Side-chain swaps in a minibinder against a Streptomyces NfeD-like domain

A tyrosine on a strand, offering both an aromatic ring and a hydroxyl group, was the most distinctive residue of the site. It belonged to the target, an NfeD-like C-terminal domain-containing protein from Streptomyces, and it faced a helical minibinder of 91 residues.

Target sequence: MTRGMAEWAHGRTGRTVTWPAPDAYVLVDGVLLRMVPEPPGLPPGTPVIVRHDRARRLPVAQEDTGAAAG

Starting binder: MSVKEKVESILKKAGVAEDIQKKVLKLVDSYIKKGFSDEEIIMNAALMALLYMVQSGESPEKAKRKLKKLFKPNSPAFKAILDFAKKLANN

Co-folded model of the target and the binder:
Amino acid sequence: MTRGMAEWAHGRTGRTVTWPAPDAYVLVDGVLLRMVPEPPGLPPGTPVIVRHDRARRLPVAQEDTGAAAG
Amino acid sequence: MSVKEKVESILKKAGVAEDIQKKVLKLVDSYIKKGFSDEEIIMNAALMALLYMVQSGESPEKAKRKLKKLFKPNSPAFKAILDFAKKLANN
């Protein structure tokens, strides 16, 4: 069995697309996935790094402050 | 019928613009290469078609009418993208 999209996305970079409520949809290399933003409330277009843990309900979209100033 | 042919048929029947169809079909090639299931590919292709339509300036209401049959009632992804599009239109 091929791994799912969330496991595939682990360690990859992406950008948020939607305003979180509280979860955001994140675009990772053409794949759109629901994730928990870290910190909460990341605005659309925010660069993120994906972390996925099989024990978690959803992957985490960690803000990638290194991809943009500040 | 291949998953790419299924996606192409779905988008044509929905009335999705040809330029958006081409963009989504390139993504489908990529999804196949990544090894995703047909179900995952079809779902993500529909989501990306919706996203491309709203990003191109198509009204959220028009995009909703074209694509709503492709999603389950109250699909969270569908709602999130449409709400995003509505917020952009309203500032």

Every structure was computed, and every outcome came from comparing predicted interfaces rather than from measurement. Each step was applied to the best design so far, and its swaps were dropped unless noted as kept.

Step 1. Lys34Asp with Asn44Val was expected to hurt greatly. Binder Lys34 had formed a salt bridge with target Asp29, and binder Asn44 had hydrogen-bonded to the backbone of target Leu32. The variant could not be placed reliably, perhaps because aspartate brought a like charge toward Asp29 and the valine side chain could not hydrogen-bond.

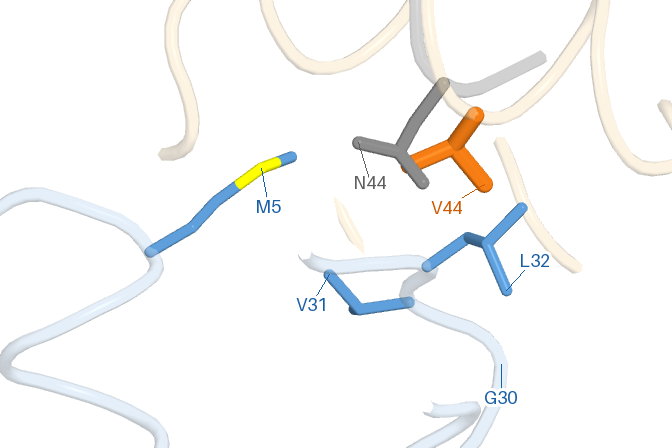
Asn44Val overlaid on the earlier pose, with the old side chain gray, the new one orange, and target Met5, Val31 and Leu32 blue. These views use one predicted model apiece and draw its polar contacts as dashes; the description keeps to bonds found in a majority of the models.

Step 2. Phe36Leu and Asn44Trp made the design far less likely to bind, by the model. Binder Phe36 had reached from a loop to target Met5, Trp8 and Val31. No dependable arrangement emerged. Leucine may have underfilled that hydrophobic patch, while tryptophan may have been too bulky for the place of Asn44 on helix 3.

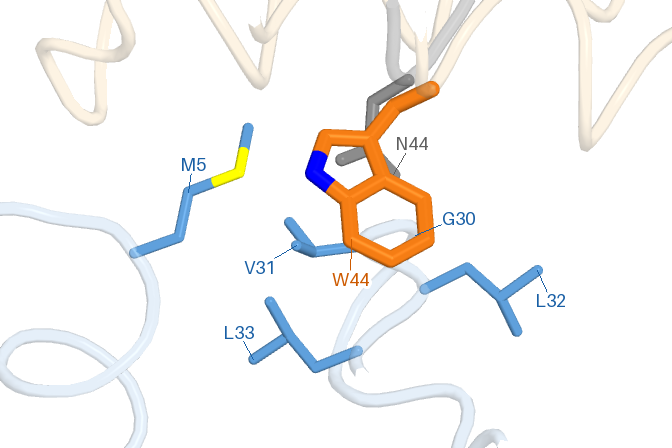
Asn44Trp overlaid on the earlier pose, near target Met5, Val31 and Leu32.

Step 3. Ser9Glu and Phe84Leu were expected to help, and both were kept. Binder position 9, on helix 1, made no lasting target contact in either form. On helix 5, Phe84 had touched target Val17, Thr18 and Pro44, whereas leucine retained only Val17. Binder Leu27 gained contact with target Gly30, and binder Ile81 left target Leu32. These contacts did not readily explain the gain.

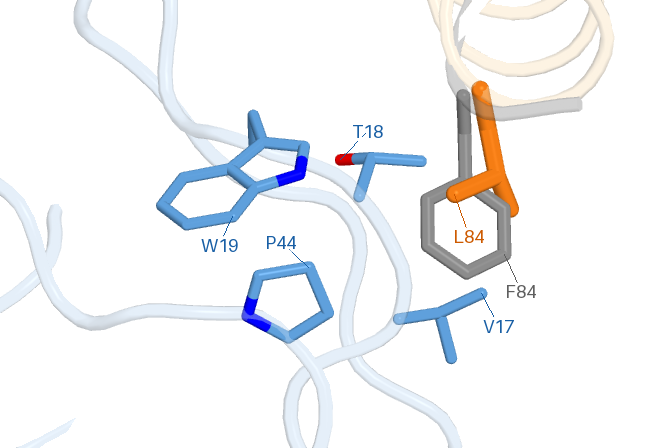
Phe84Leu beside target Val17, Thr18, Trp19 and Pro44.

Step 4. With Asn44Trp and Ala77Leu, predicted binding became much less likely. Binder Ala77 had rested against target Tyr25 and hydrogen-bonded to it through its own backbone. The model found no convincing placement. Tryptophan again removed the amide that bonded to target Leu32, though crowding by the new leucine could also have contributed.

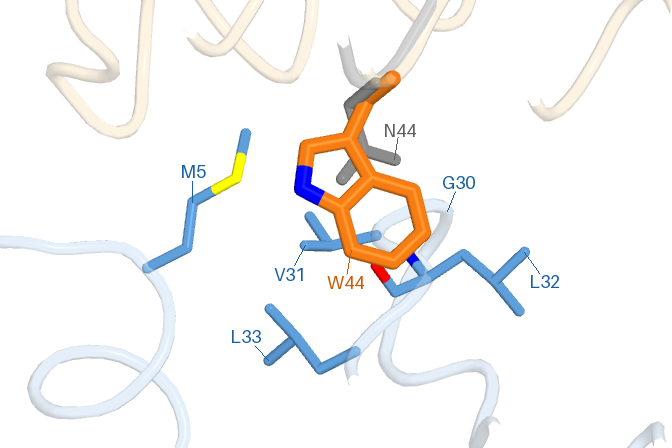
Asn44Trp superimposed on the earlier pose, with target Met5 and Gly30 through Leu33.

Step 5. Lys34Arg together with Phe36Ala was expected to hurt badly, and left the binder's position uncertain. Arginine preserved the positive charge that had paired with target Asp29. Suspicion therefore fell more on losing the ring against target Met5, Trp8 and Val31, although neither swap was tested alone.

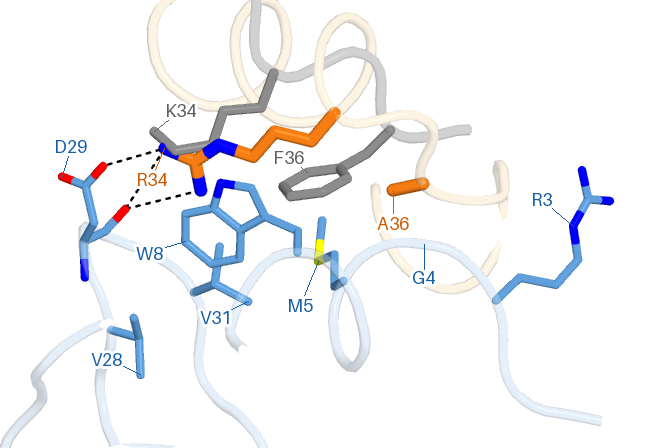
Lys34Arg and Phe36Ala with target Met5, Trp8, Asp29 and Val31.

Step 6. Asn44Gly and Pro76Asp left the design far less likely to bind, by the model, with no trustworthy pose. Binder Pro76 had only grazed target Tyr25 and Arg34. Glycine seemed the likelier cause, since it removed a side chain that met target Met5, Val31 and Leu32, and it tends to weaken helices.

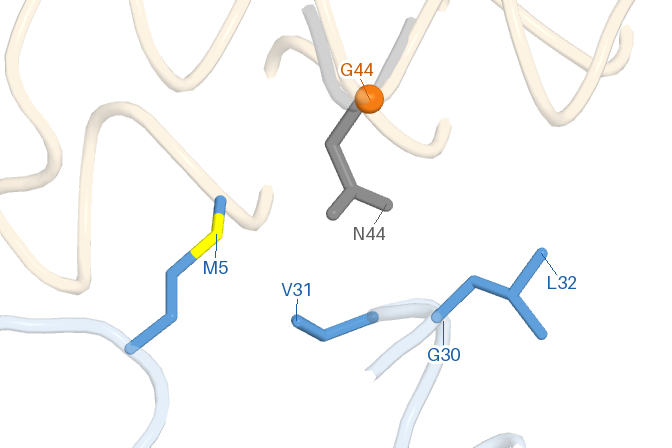
Asn44Gly overlaid on the earlier pose, beside target Met5, Val31 and Leu32.

Step 7. Tyr31Phe plus Leu84Phe was expected to hurt. On binder helix 2, Phe31 still lay against target Gly30 and Val31 but lacked the hydroxyl that had bonded to the Gly30 backbone. Binder Phe84 regained target Thr18 and Pro44. The lost bond, the partial reversal of step 3, or both could have been responsible.

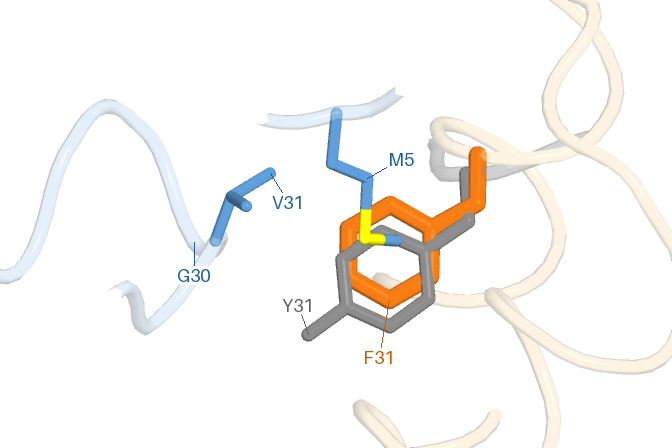
Tyr31Phe near target Met5, Gly30 and Val31.

Step 8. Pairing Tyr31Phe with Leu84Glu lowered the modelled likelihood of binding. Binder Glu84 gained a hydrogen bond to the backbone of target Trp19, but neither it nor binder Leu51 now touched target Val17. The bond to target Gly30 vanished again, which suggested, without proving, that the hydroxyl mattered.

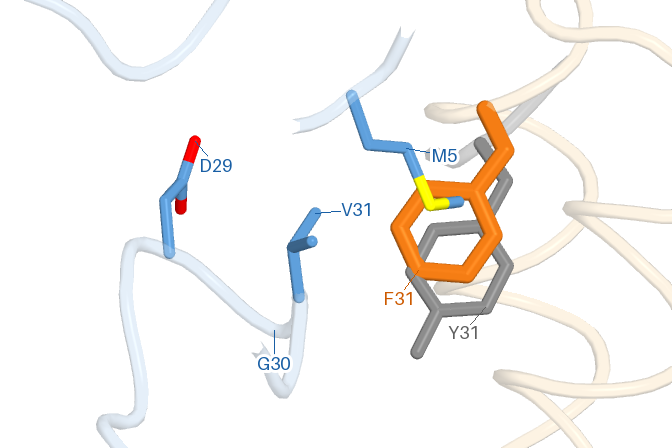
Tyr31Phe with target Met5, Asp29, Gly30 and Val31.

Step 9. The swaps Leu27Tyr and Pro76Leu were expected to hurt. Binder position 27 still met target Gly30, and binder position 76 still only brushed target Tyr25 and Arg34. Packing was gained elsewhere, including binder Leu47 against target Leu32, so the contacts did not account for the decline.

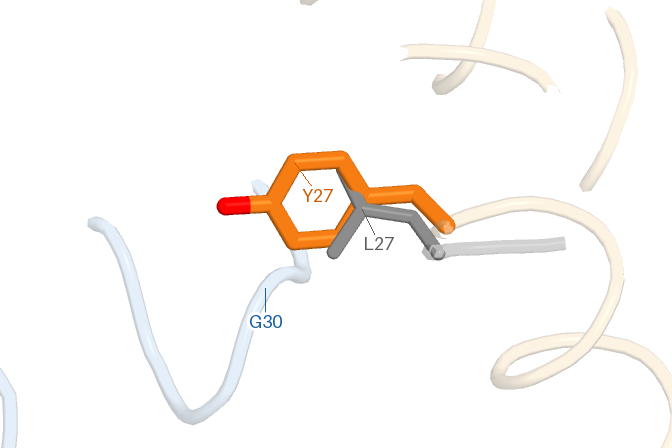
Leu27Tyr beside target Gly30.

Step 10. Glu61Asp and Leu70Glu made the design far more likely to bind, by the model, and both were kept. Neither position, on binder helix 4, steadily touched the target before or after. Yet target Tyr25 changed partners, losing binder Ala77 and gaining packing from binder Asp83 and Leu84, plus a hydrogen bond from Asp83. Binder Leu27 also left target Gly30. The effect was probably indirect, through a reseating of helix 5 that offered the tyrosine hydroxyl a carboxylate.

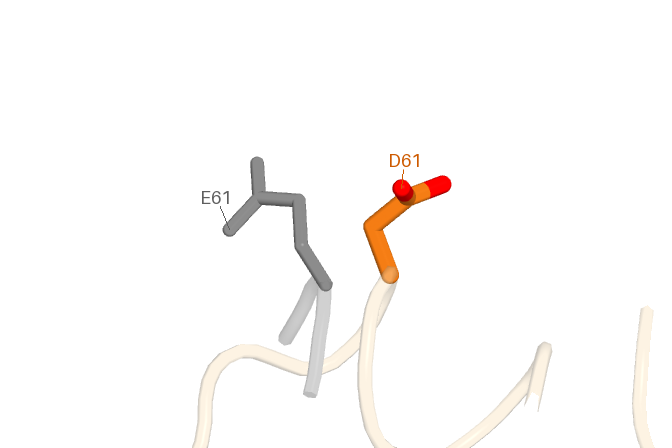
Glu61Asp, with no target residue near enough to be drawn.

Step 11. Ile41Thr and Asn91Val were expected to hurt severely. Binder position 41 skimmed target Met5 in both forms. The binder's terminal Asn91, however, had hydrogen-bonded to the backbone of target Val17 and Trp19, while valine merely brushed Trp19. Binder Lys87 also lost its bond to the target Asp23 backbone. Losing these polar anchors plausibly explained the drop.

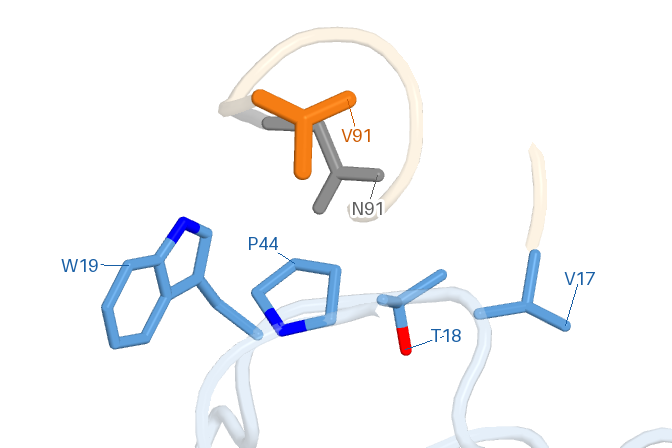
Asn91Val near target Val17, Thr18, Trp19 and Pro44.

Step 12. After Lys87Trp and Asn90Met, binding was much less likely, by the model. Binder Trp87 kept the bond to target Asp23 and touched more of the target, binder Met90 reached target Ala21, and binder Asp83 gained a salt bridge with target Arg34. Losses nearby may have outweighed this: binder Asp83 no longer lay against target Tyr25, binder Leu88 left target Thr18, and binder Asn91 lost its bond to target Val17.

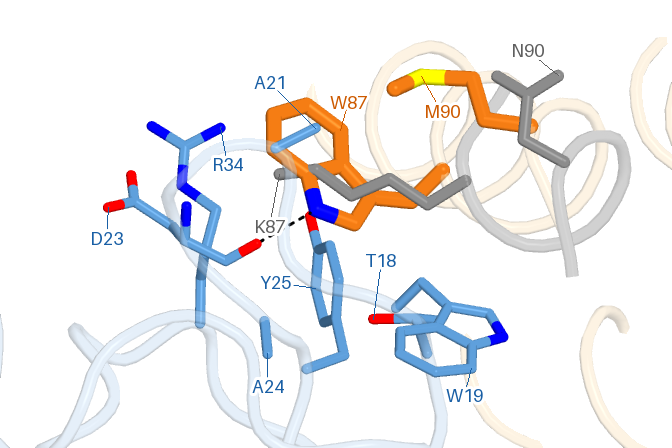
Lys87Trp and Asn90Met among target Thr18, Ala21, Asp23, Tyr25 and Arg34.

Step 13. Glu40Tyr with Asp83Met was expected to hurt greatly, and yielded no credible complex. Binder Glu40 had hydrogen-bonded to the backbone of target Met5, and binder Asp83 to target Tyr25. Removing both carboxylates may have loosened separate parts of the interface at once.

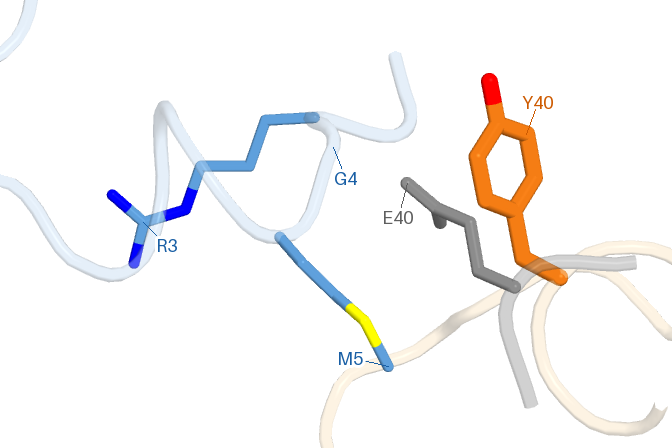
Glu40Tyr overlaid on the earlier pose, near target Arg3, Gly4 and Met5.

Step 14. Phe36Tyr and Leu88Ile sharply reduced the predicted likelihood of binding. Although both swaps were conservative, the binder's placement became unreliable. A hydroxyl may have suited the patch of target Met5, Trp8 and Val31 poorly, or beta-branched isoleucine may have disturbed helix 5 where Leu88 had met target Thr18.

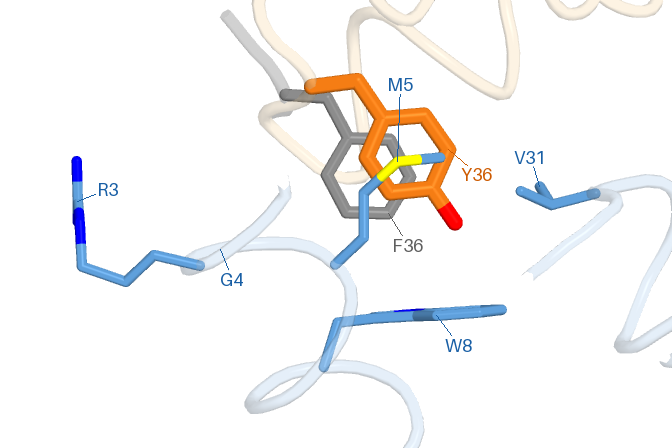
Phe36Tyr beside target Met5, Trp8 and Val31.

Step 15. Glu70Leu and Asn91Gln were expected to hurt a great deal. Glutamine kept the amide on a longer side chain, yet lost the bonds to the backbone of target Val17 and Trp19. Target Tyr25 also returned from binder Asp83 and Leu84 to binder Ala77. That reversal hinted that binder Glu70 supported the arrangement from step 10, though the second swap clouded the inference.

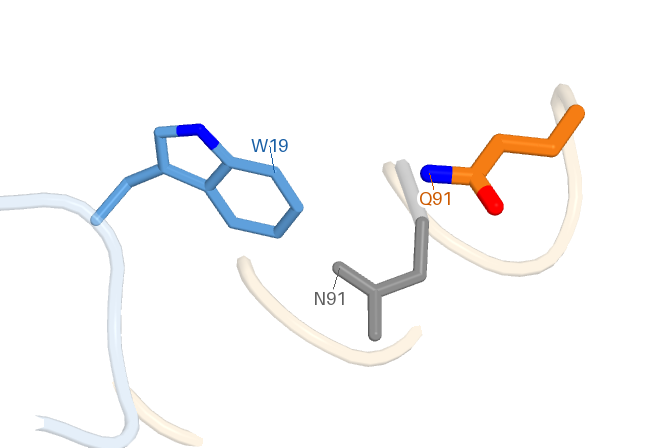
Asn91Gln near target Trp19, with the old binder overlaid on the new pose.

Step 16. Phe36Thr with Leu47Pro made binding far less likely, by the model, and no reliable pose was found. Threonine probably could not replace the ring against target Met5, Trp8 and Val31. Binder Leu47 had scarcely met target Leu32, but proline could have disrupted helix 3.

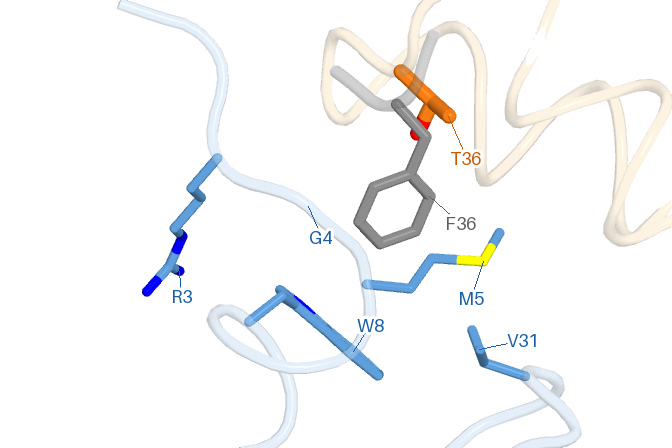
Phe36Thr overlaid on the earlier pose, with target Met5, Trp8 and Val31.

The best design overall came from step 10 and carried Ser9Glu, Glu61Asp, Leu70Glu and Phe84Leu. By the model, it was far more likely to bind than the start, and its interface was predicted with confidence.

Final binder: MSVKEKVEEILKKAGVAEDIQKKVLKLVDSYIKKGFSDEEIIMNAALMALLYMVQSGESPDKAKRKLKKEFKPNSPAFKAILDLAKKLANN

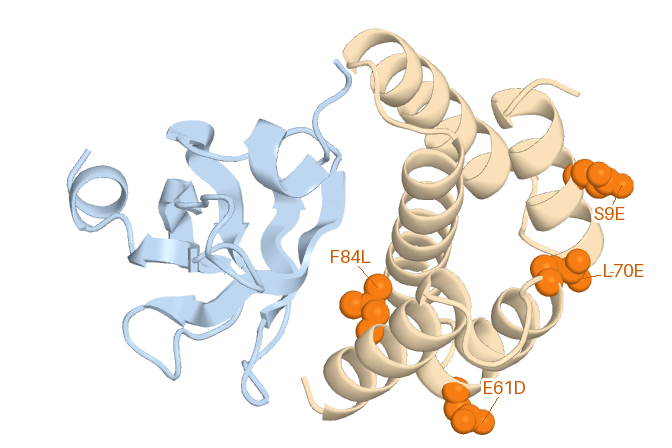
The final complex, with the target pale blue, the binder pale orange, and side chains that differ from the start as orange spheres.

The predictions favored hydrophobic packing framed by hydrogen bonds to the target's backbone, though paired swaps left each residue's share uncertain. Around target Met5, Trp8 and Val31, they favored a nonpolar ring at binder position 36, with a positive charge at 34 facing target Asp29. Binder Tyr31, Glu40 and Asn44 supplied a hydroxyl, a carboxylate and an amide for the nearby target backbone, while binder Met48 and Leu51 covered hydrophobic target side chains.

Around target Tyr25 and the preceding loop, the preferred binder had a carboxylate at 83, leucines at 84 and 88, lysine at 87 and a short amide at 91, with acidic residues at 61 and 70 away from the interface. The predictions disfavored variants that replaced binder Phe36, Asn44 or Asn91, removed the Tyr31 hydroxyl, or added bulk at 87 and 90.